Mutating a minibinder against a bacterial DUF4426 protein

A strand-borne glutamate, ringed by backbone hydrogen bonds from the binder, marks this site on a bacterial DUF4426 domain-containing protein. The binder is a helical chain of 65 residues. All structures and binding effects here are predictions, not measurements, and may be mistaken.

Target: MNTSRILCFLFLCMYSKVTPAAQYLDHGEHRIHYTTFSSMIIPPDVAKAHNIVRSEQRVILNLSVLKLDQSIPVLISGHVTNLLNQRFKLTFNEVVESDALYYLAHHQALEHDTLRYDILVKLTTDEAVPIKFLRRYD

Starting binder: QPSEGFWKFLMLYHQVKDEGEEDNPELLKEALDAVKYLIENSDNPEFVKYLEKFKRELEEMLAAQ

Predicted starting complex, target first:
Amino acid sequence: MNTSRILCFLFLCMYSKVTPAAQYLDHGEHRIHYTTFSSMIIPPDVAKAHNIVRSEQRVILNLSVLKLDQSIPVLISGHVTNLLNQRFKLTFNEVVESDALYYLAHHQALEHDTLRYDILVKLTTDEAVPIKFLRRYD
Amino acid sequence: QPSEGFWKFLMLYHQVKDEGEEDNPELLKEALDAVKYLIENSDNPEFVKYLEKFKRELEEMLAAQ
């Protein structure tokens, strides 16, 4: 009984460190990685190079789309909605590093907000993948 | 450019943290290599100090394997 309780506790602690929302979505041969983080973790010279204002209220959304483990260019659109039901359009900028492509958007979030992301990744003219998730901003 | 590879590192780091891959030693090593590259190629002490925090966290996760 004690060994089972200890194992369950350790397992729950490990899972509590992981964001509950899915951070990738598989669609056929494609994998879409997506994450959010505070603009404050970006070094100032990197933020300047990408016209990102660093502030405690600014969140970065980063997406990467792989087809058979290789970065591909895509069209991305979407919006984020806060707890006050204010909707903000996400403008995605492509960043190229060697052979990899990253798509960055940024937006404001107030303390203790919950952000609802609605993103559409257009893989081809006839194939689009919706991505919807929540992030708590504390 | 001093920030070359920063977005690669951040995506790998968040794959570890946000995609539940903390028990994936190959991904941990890849993320660690990416942050080491940034540290080795930067002459900005504030950026290096910032990156050393992530490097230490990744080393601890790998050692816990």

That glutamate is the target's Glu97. The binder's first helix runs from it across the target's strands, while its third lies near the target's Ile41 and Pro43. Every mutation is in the binder, and each mutant is compared with the template, the best design up to that point.

1. Q: Which direction does the predicted affinity move with E4D and H14F? A: Upward, and this mutant becomes the template. Loop residue Glu4 only grazed the target, whereas Asp4 hydrogen-bonds to the target's Ser98, including its backbone, despite the like charge of nearby Glu97. On the first helix, Phe14 keeps the histidine's contacts with the target's Thr35 and Phe37 and adds Ile41, which binder Leu10 releases. Binder Gln15 also gains a hydrogen bond to the target's His33. Either the new bonds or the greasier ring could be responsible.

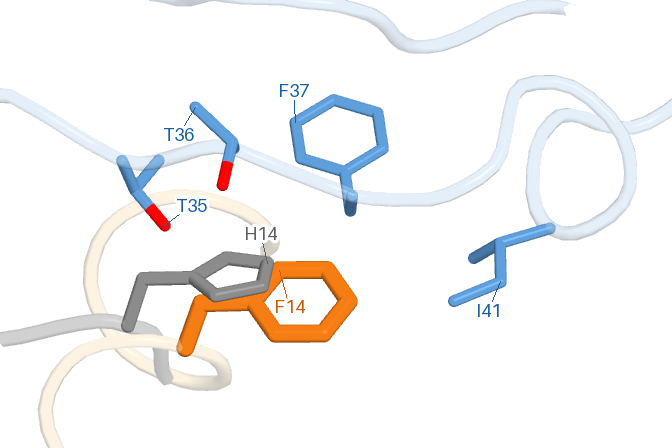
H14F, with the old side chain gray, the new one orange, and the target's Thr35, Thr36, Phe37 and Ile41 blue. Here and below, any dashes link polar atoms that lie close in one sampled model; the description keeps to bonds found in a majority of the models.

2. Q: True or false: Y50F is predicted to strengthen binding. A: False; computed binding gets weaker. On the third helix, Tyr50 hydrogen-bonds to the backbone of the target's Ile41 and rests against Ile41 and Pro43. Phenylalanine keeps the packing but has no hydroxyl, so the lost bond is the likely cost in this template.

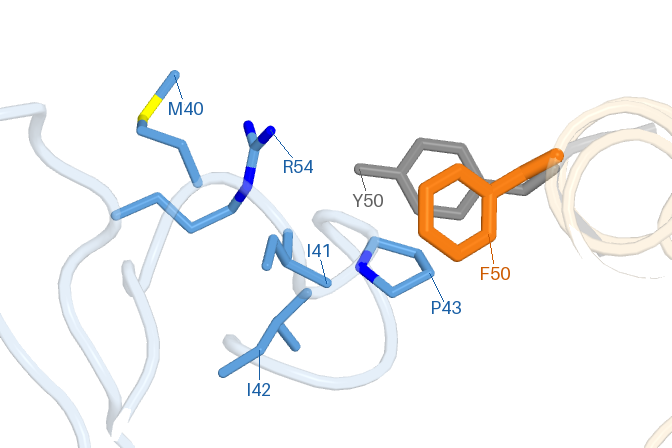
Y50F beside the target's Ile41, Ile42, Pro43 and Arg54.

3. Q: If V48I were made, would you expect a stronger or weaker binder? A: Neither; it is predicted to be comparable, and the template stays. This third-helix position makes no lasting contact with the target as either residue. Binder Phe6 picks up the target's Ile42, without evident benefit.

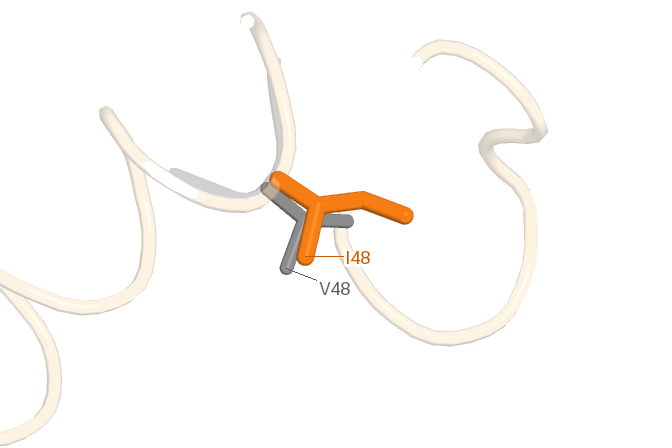
V48I, with no target residue near enough to be drawn.

4. Q: Is the K8V mutant predicted to bind less well than the template? A: Yes, much less well. Early in the first helix, Lys8 lies against the target's Tyr102 and bonds to Glu97 through its backbone. With valine, the binder cannot be placed reliably. A short, branched residue may disturb the helical turn facing Glu97, and it also removes a positive charge near that acid.

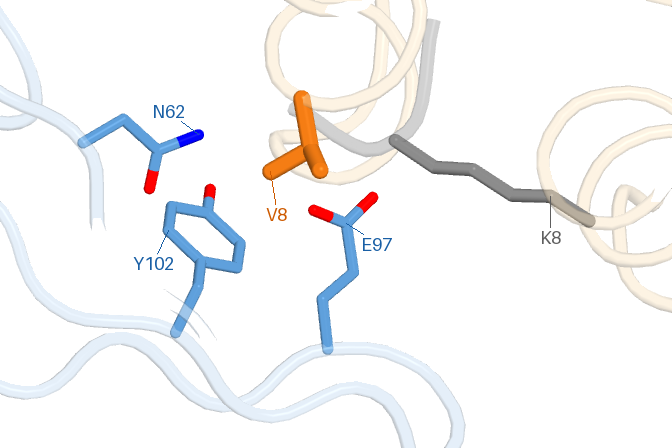
K8V near the target's Asn62, Glu97 and Tyr102.

5. Q: Compare the L10I and F14M double mutant with the template: which is modelled to bind more tightly? A: Neither; they look equivalent, so the template stays. Both positions lie on the first helix and touch the target's Phe37. Ile10 gains the target's Ile41, while Met14 loses it and keeps Thr35. The patch may simply be covered equally well by either nonpolar pair.

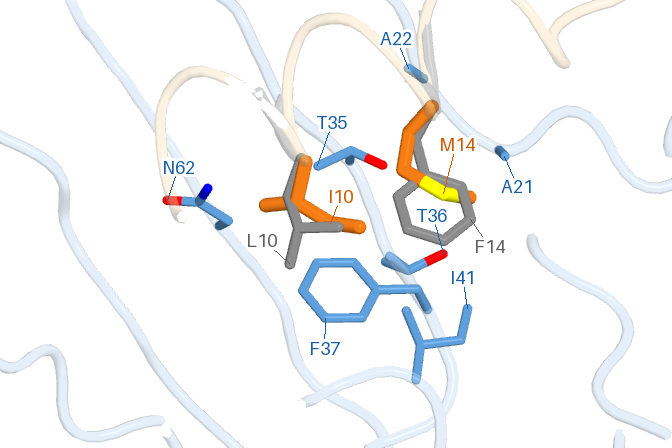
L10I and F14M over the target's Thr35, Phe37 and Ile41.

6. Q: Is the mutant with D4S and F6R a predicted improvement? A: No, it is a large step backward, with no dependable binding pose. In the template, Asp4 bonds to the target's Ser98, and Phe6, at the start of the first helix, covers the target's Pro43 and Val46. A charged arginine seems ill suited to that nonpolar surface, but serine may also give up the Ser98 bonds, and the two effects cannot be separated.

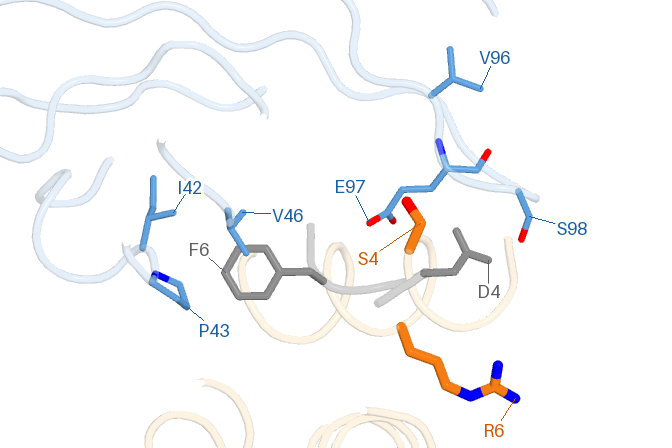
D4S and F6R, laid onto the template's pose, near the target's Pro43, Val46, Glu97 and Ser98.

7. Q: Which direction does the computed affinity move with W7Y? A: Sharply downward. Trp7, on the first helix, fills a pocket lined by the target's Phe37, Ile42, Val46, His50, Ile52, Glu97, Tyr102 and Leu104, and hydrogen-bonds to His50. The tyrosine mutant has no trustworthy pose. Its single ring probably cannot reproduce both the indole's shape and its hydrogen bond.

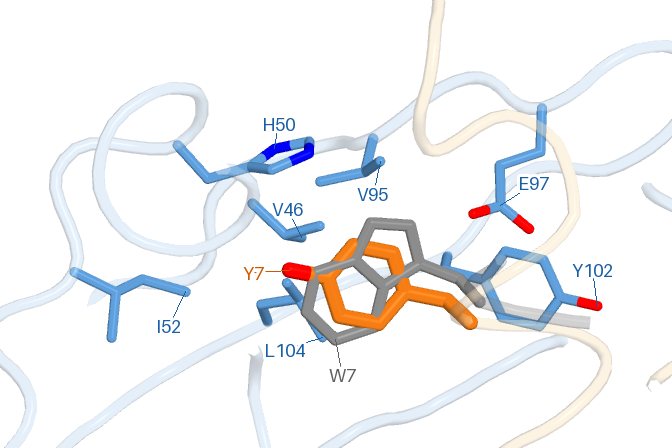
W7Y among the target's Val46, His50, Ile52, Tyr102 and Leu104.

8. Q: True or false: W7M strengthens modelled binding. A: False; predicted binding gets far weaker, and the binder's placement is again uncertain. Methionine is nonpolar and flexible, but it has neither a broad flat face nor a donor for the target's His50. Hydrophobicity alone appears insufficient here.

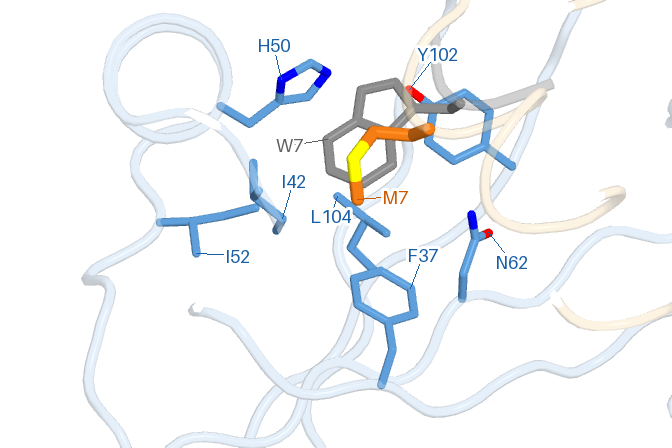
W7M among the target's Phe37, Ile42, His50, Tyr102 and Leu104.

9. Q: If W7P and F14H were made together, would you expect a stronger or weaker binder? A: Much weaker, by prediction, and no clear pose emerges. Proline would leave the pocket largely empty and lacks the backbone NH that Trp7 can offer the target's Glu97. His14 restores a more polar ring beside the target's Phe37. The other position 7 mutants suggest that losing tryptophan would suffice, though histidine may contribute.

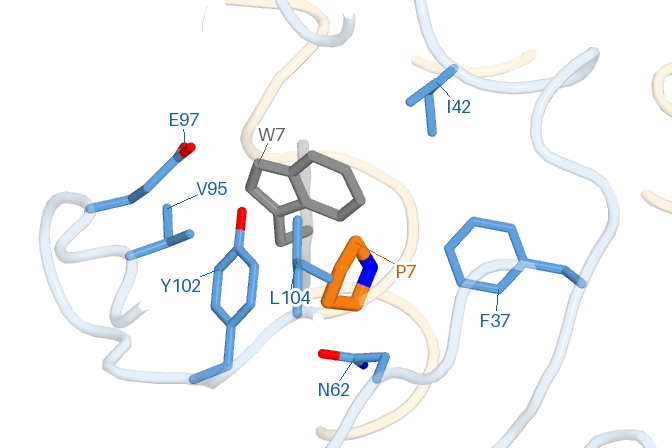
W7P near the target's Phe37, Ile42, Glu97 and Tyr102.

10. Q: Is the W7K mutant expected to bind less well than the template? A: Yes, far less well in the model, which finds no convincing arrangement. Lysine might seem a partner for the target's Glu97, but it replaces a large ring with a thin, charged chain at a mostly nonpolar pocket. Poor filling is a plausible cause shared by all these replacements, and Trp7 stays.

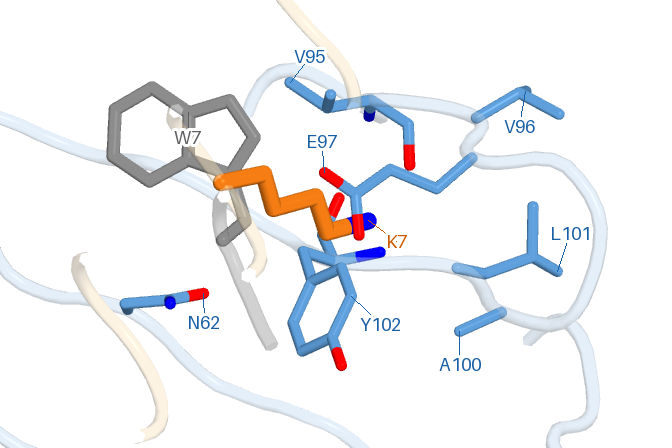
W7K, laid onto the template's pose, near the target's Val95, Glu97 and Tyr102.

11. Q: Compare the L51M mutant with the template: which is predicted to bind more tightly? A: The mutant, by a wide margin, and it becomes the template. On the third helix, Leu51 had no stable contact, whereas the longer, unbranched Met51 reaches the target's Pro43. Binder Phe6, Leu10 and Glu46 gain contacts with the target's Ile42, Ile41 and Pro44, respectively. Binder Met11 loses the target's Leu63, and Tyr50 loses its bond to the Ile41 backbone. The gain may come from a closer overall fit around this target loop.

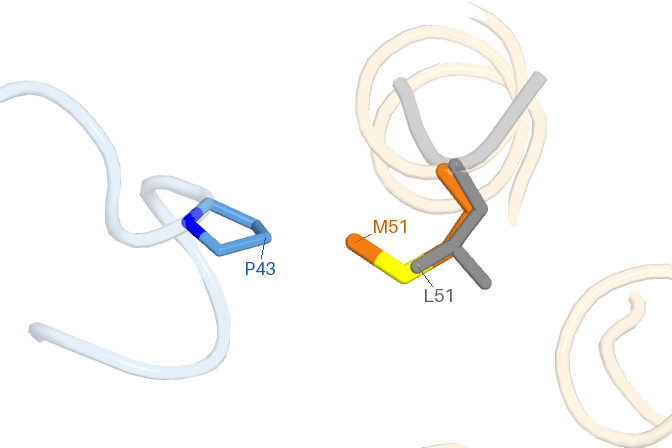
L51M beside the target's Pro43.

12. Q: Is the mutant with L10M, F14V, E21Q and Y50F a predicted improvement? A: Yes, and all four mutations carry forward. Met10 adds the target's Ile42 to Phe37 and Ile41. The smaller Val14 gives up Ile41 but meets the target's Pro20 and Ala21, and binder Lys17 also reaches Pro20. Loop position 21 stays off the interface. Phe50 keeps its contacts along the target's Ile41 to Pro44 but drops a hydrogen bond to the target's Arg54, and binder Gln15 loses its bond to His33.

No single mutation can take the credit. Y50F may cost less than in mutant 2 because the Ile41 backbone bond is already gone, or the other mutations may outweigh it.

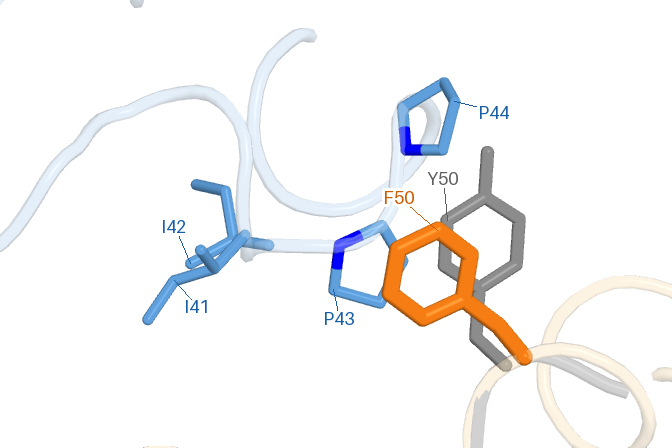
Y50F, with the old binder laid onto the new pose, beside the target's Ile41, Ile42, Pro43 and Pro44.

13. Q: Which direction does the predicted affinity move with S3T? A: Nowhere; it stays put, as does the template. In the binder's opening loop, Ser3 only brushes the target's Glu97, and threonine adds a glancing contact with Val46. The extra methyl group probably buries too little surface to matter.

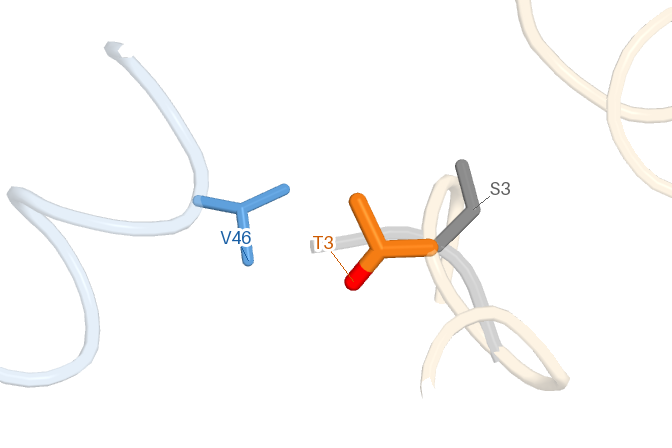
S3T, with the old binder laid onto the new pose, near the target's Val46.

14. Q: True or false: M11F strengthens computed binding. A: False; predicted binding is essentially unchanged, and Met11 stays. Both side chains reach from the first helix to the target's His33 and Tyr102. Binder Trp7 gains the target's Val95, while Asp18 loses a bond to the target's Ala22 backbone and Met51 leaves Pro43. These changes may roughly cancel.

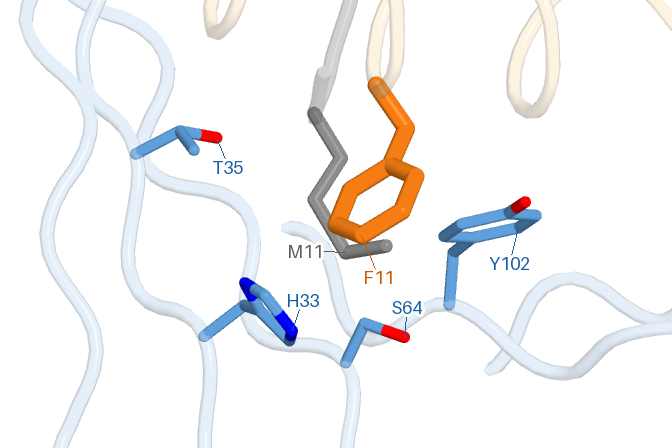
M11F among the target's His33, Thr35, Ser64 and Tyr102.

15. Q: If D4E, G5P, Y13L and E60Q were made, would you expect a stronger or weaker binder? A: Much weaker in the model, and with a different pose. Glu4 keeps a bond to the target's Ser98, loses the one to its backbone, and presses against the like-charged Glu97. Pro5 has no NH to continue glycine's backbone bond to Glu97. On the first helix, Leu13 touches the target's Pro20 where tyrosine touched Ile41, and Gln60 loses a faint contact with the target's Met1. Disruption around Glu97 is a plausible cause, but no mutation is tested alone.

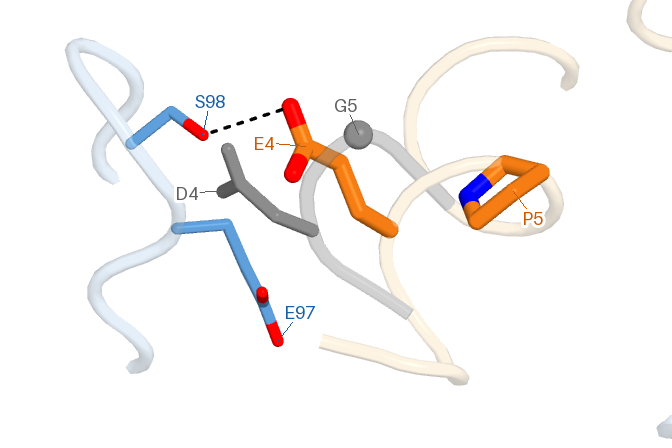
D4E and G5P beside the target's Glu97 and Ser98.

16. Q: Is the mutant with M51F and E60Y predicted to bind less well than the template? A: Yes, far less well. Phe51 still touches the target's Pro43, while Tyr60, further along the third helix, makes no sustained contact. The pose shifts: binder Met10 and Phe50 lose the target's Ile42, Lys17 loses Pro20, and Met11 gains Ser64. A rigid ring at 51 may pry the surfaces apart, though Tyr60 could share the blame.

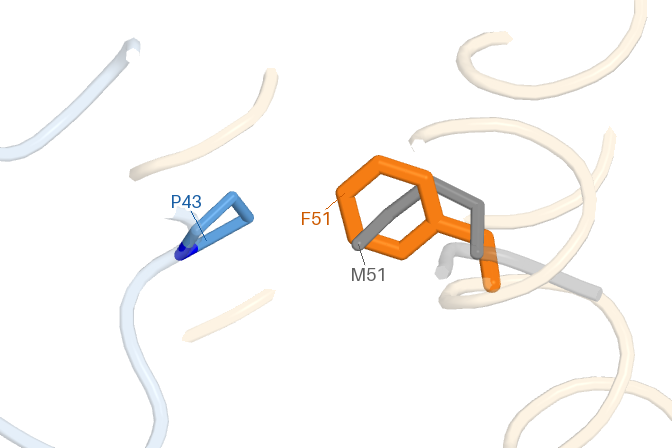
M51F beside the target's Pro43.

17. Q: Compare the F6W mutant with the template: which is expected to bind more tightly? A: The template, by a large predicted margin. Trp6 retains phenylalanine's contacts with the target's Ile42, Pro43 and Val46 and the backbone bond to Glu97. However, binder Trp7 and Met10 both lose Ile42, and Asp4 loses its bond to the target's Ser98 backbone. The larger ring appears to crowd its neighbours out of place.

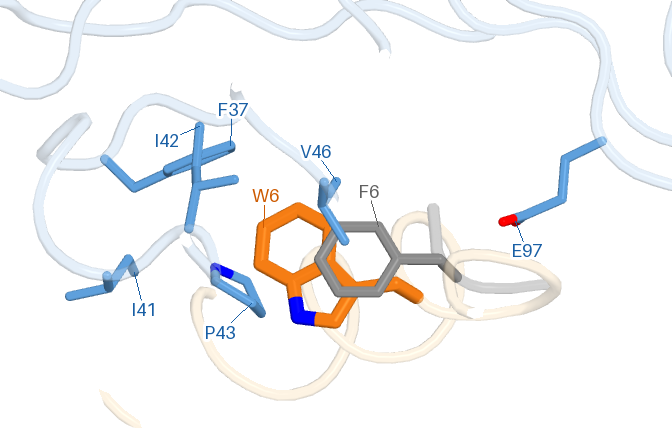
F6W near the target's Ile42, Pro43, Val46 and Glu97.

The best design is mutant 12, predicted to bind far better than the start, with a confidently modelled interface. It carries E4D, L10M, H14V, E21Q, Y50F and L51M.

Final binder: QPSDGFWKFMMLYVQVKDEGQEDNPELLKEALDAVKYLIENSDNPEFVKFMEKFKRELEEMLAAQ

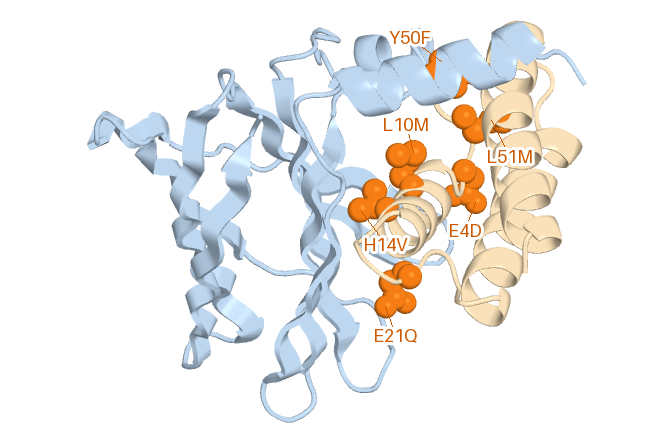
The final complex, with the target pale blue, the binder pale orange, and side chains that differ from the start as orange spheres.

For this target, the predictions favor tryptophan at binder position 7, filling the pocket and bonding to the target's His50. They favor a backbone at binder positions 5 to 8 that can hydrogen-bond to the target's Glu97, with lysine over valine at 8 and, less certainly, aspartate at 4 for the target's Ser98.

Along the target's Phe37 and Ile41 to Pro44, they favor fitted nonpolar side chains: phenylalanine at binder position 6, methionine at 51, and an aromatic ring at 50, whose hydroxyl seems useful when it reaches the target's Ile41 backbone. Binder positions 10, 11 and 14 accept more than one nonpolar shape, and small changes at 3 and 48 matter little.

The predictions argue against replacing Trp7 or enlarging Phe6. From combined mutants only, they also caution against charge at 6, proline at 5 and a rigid ring at 51.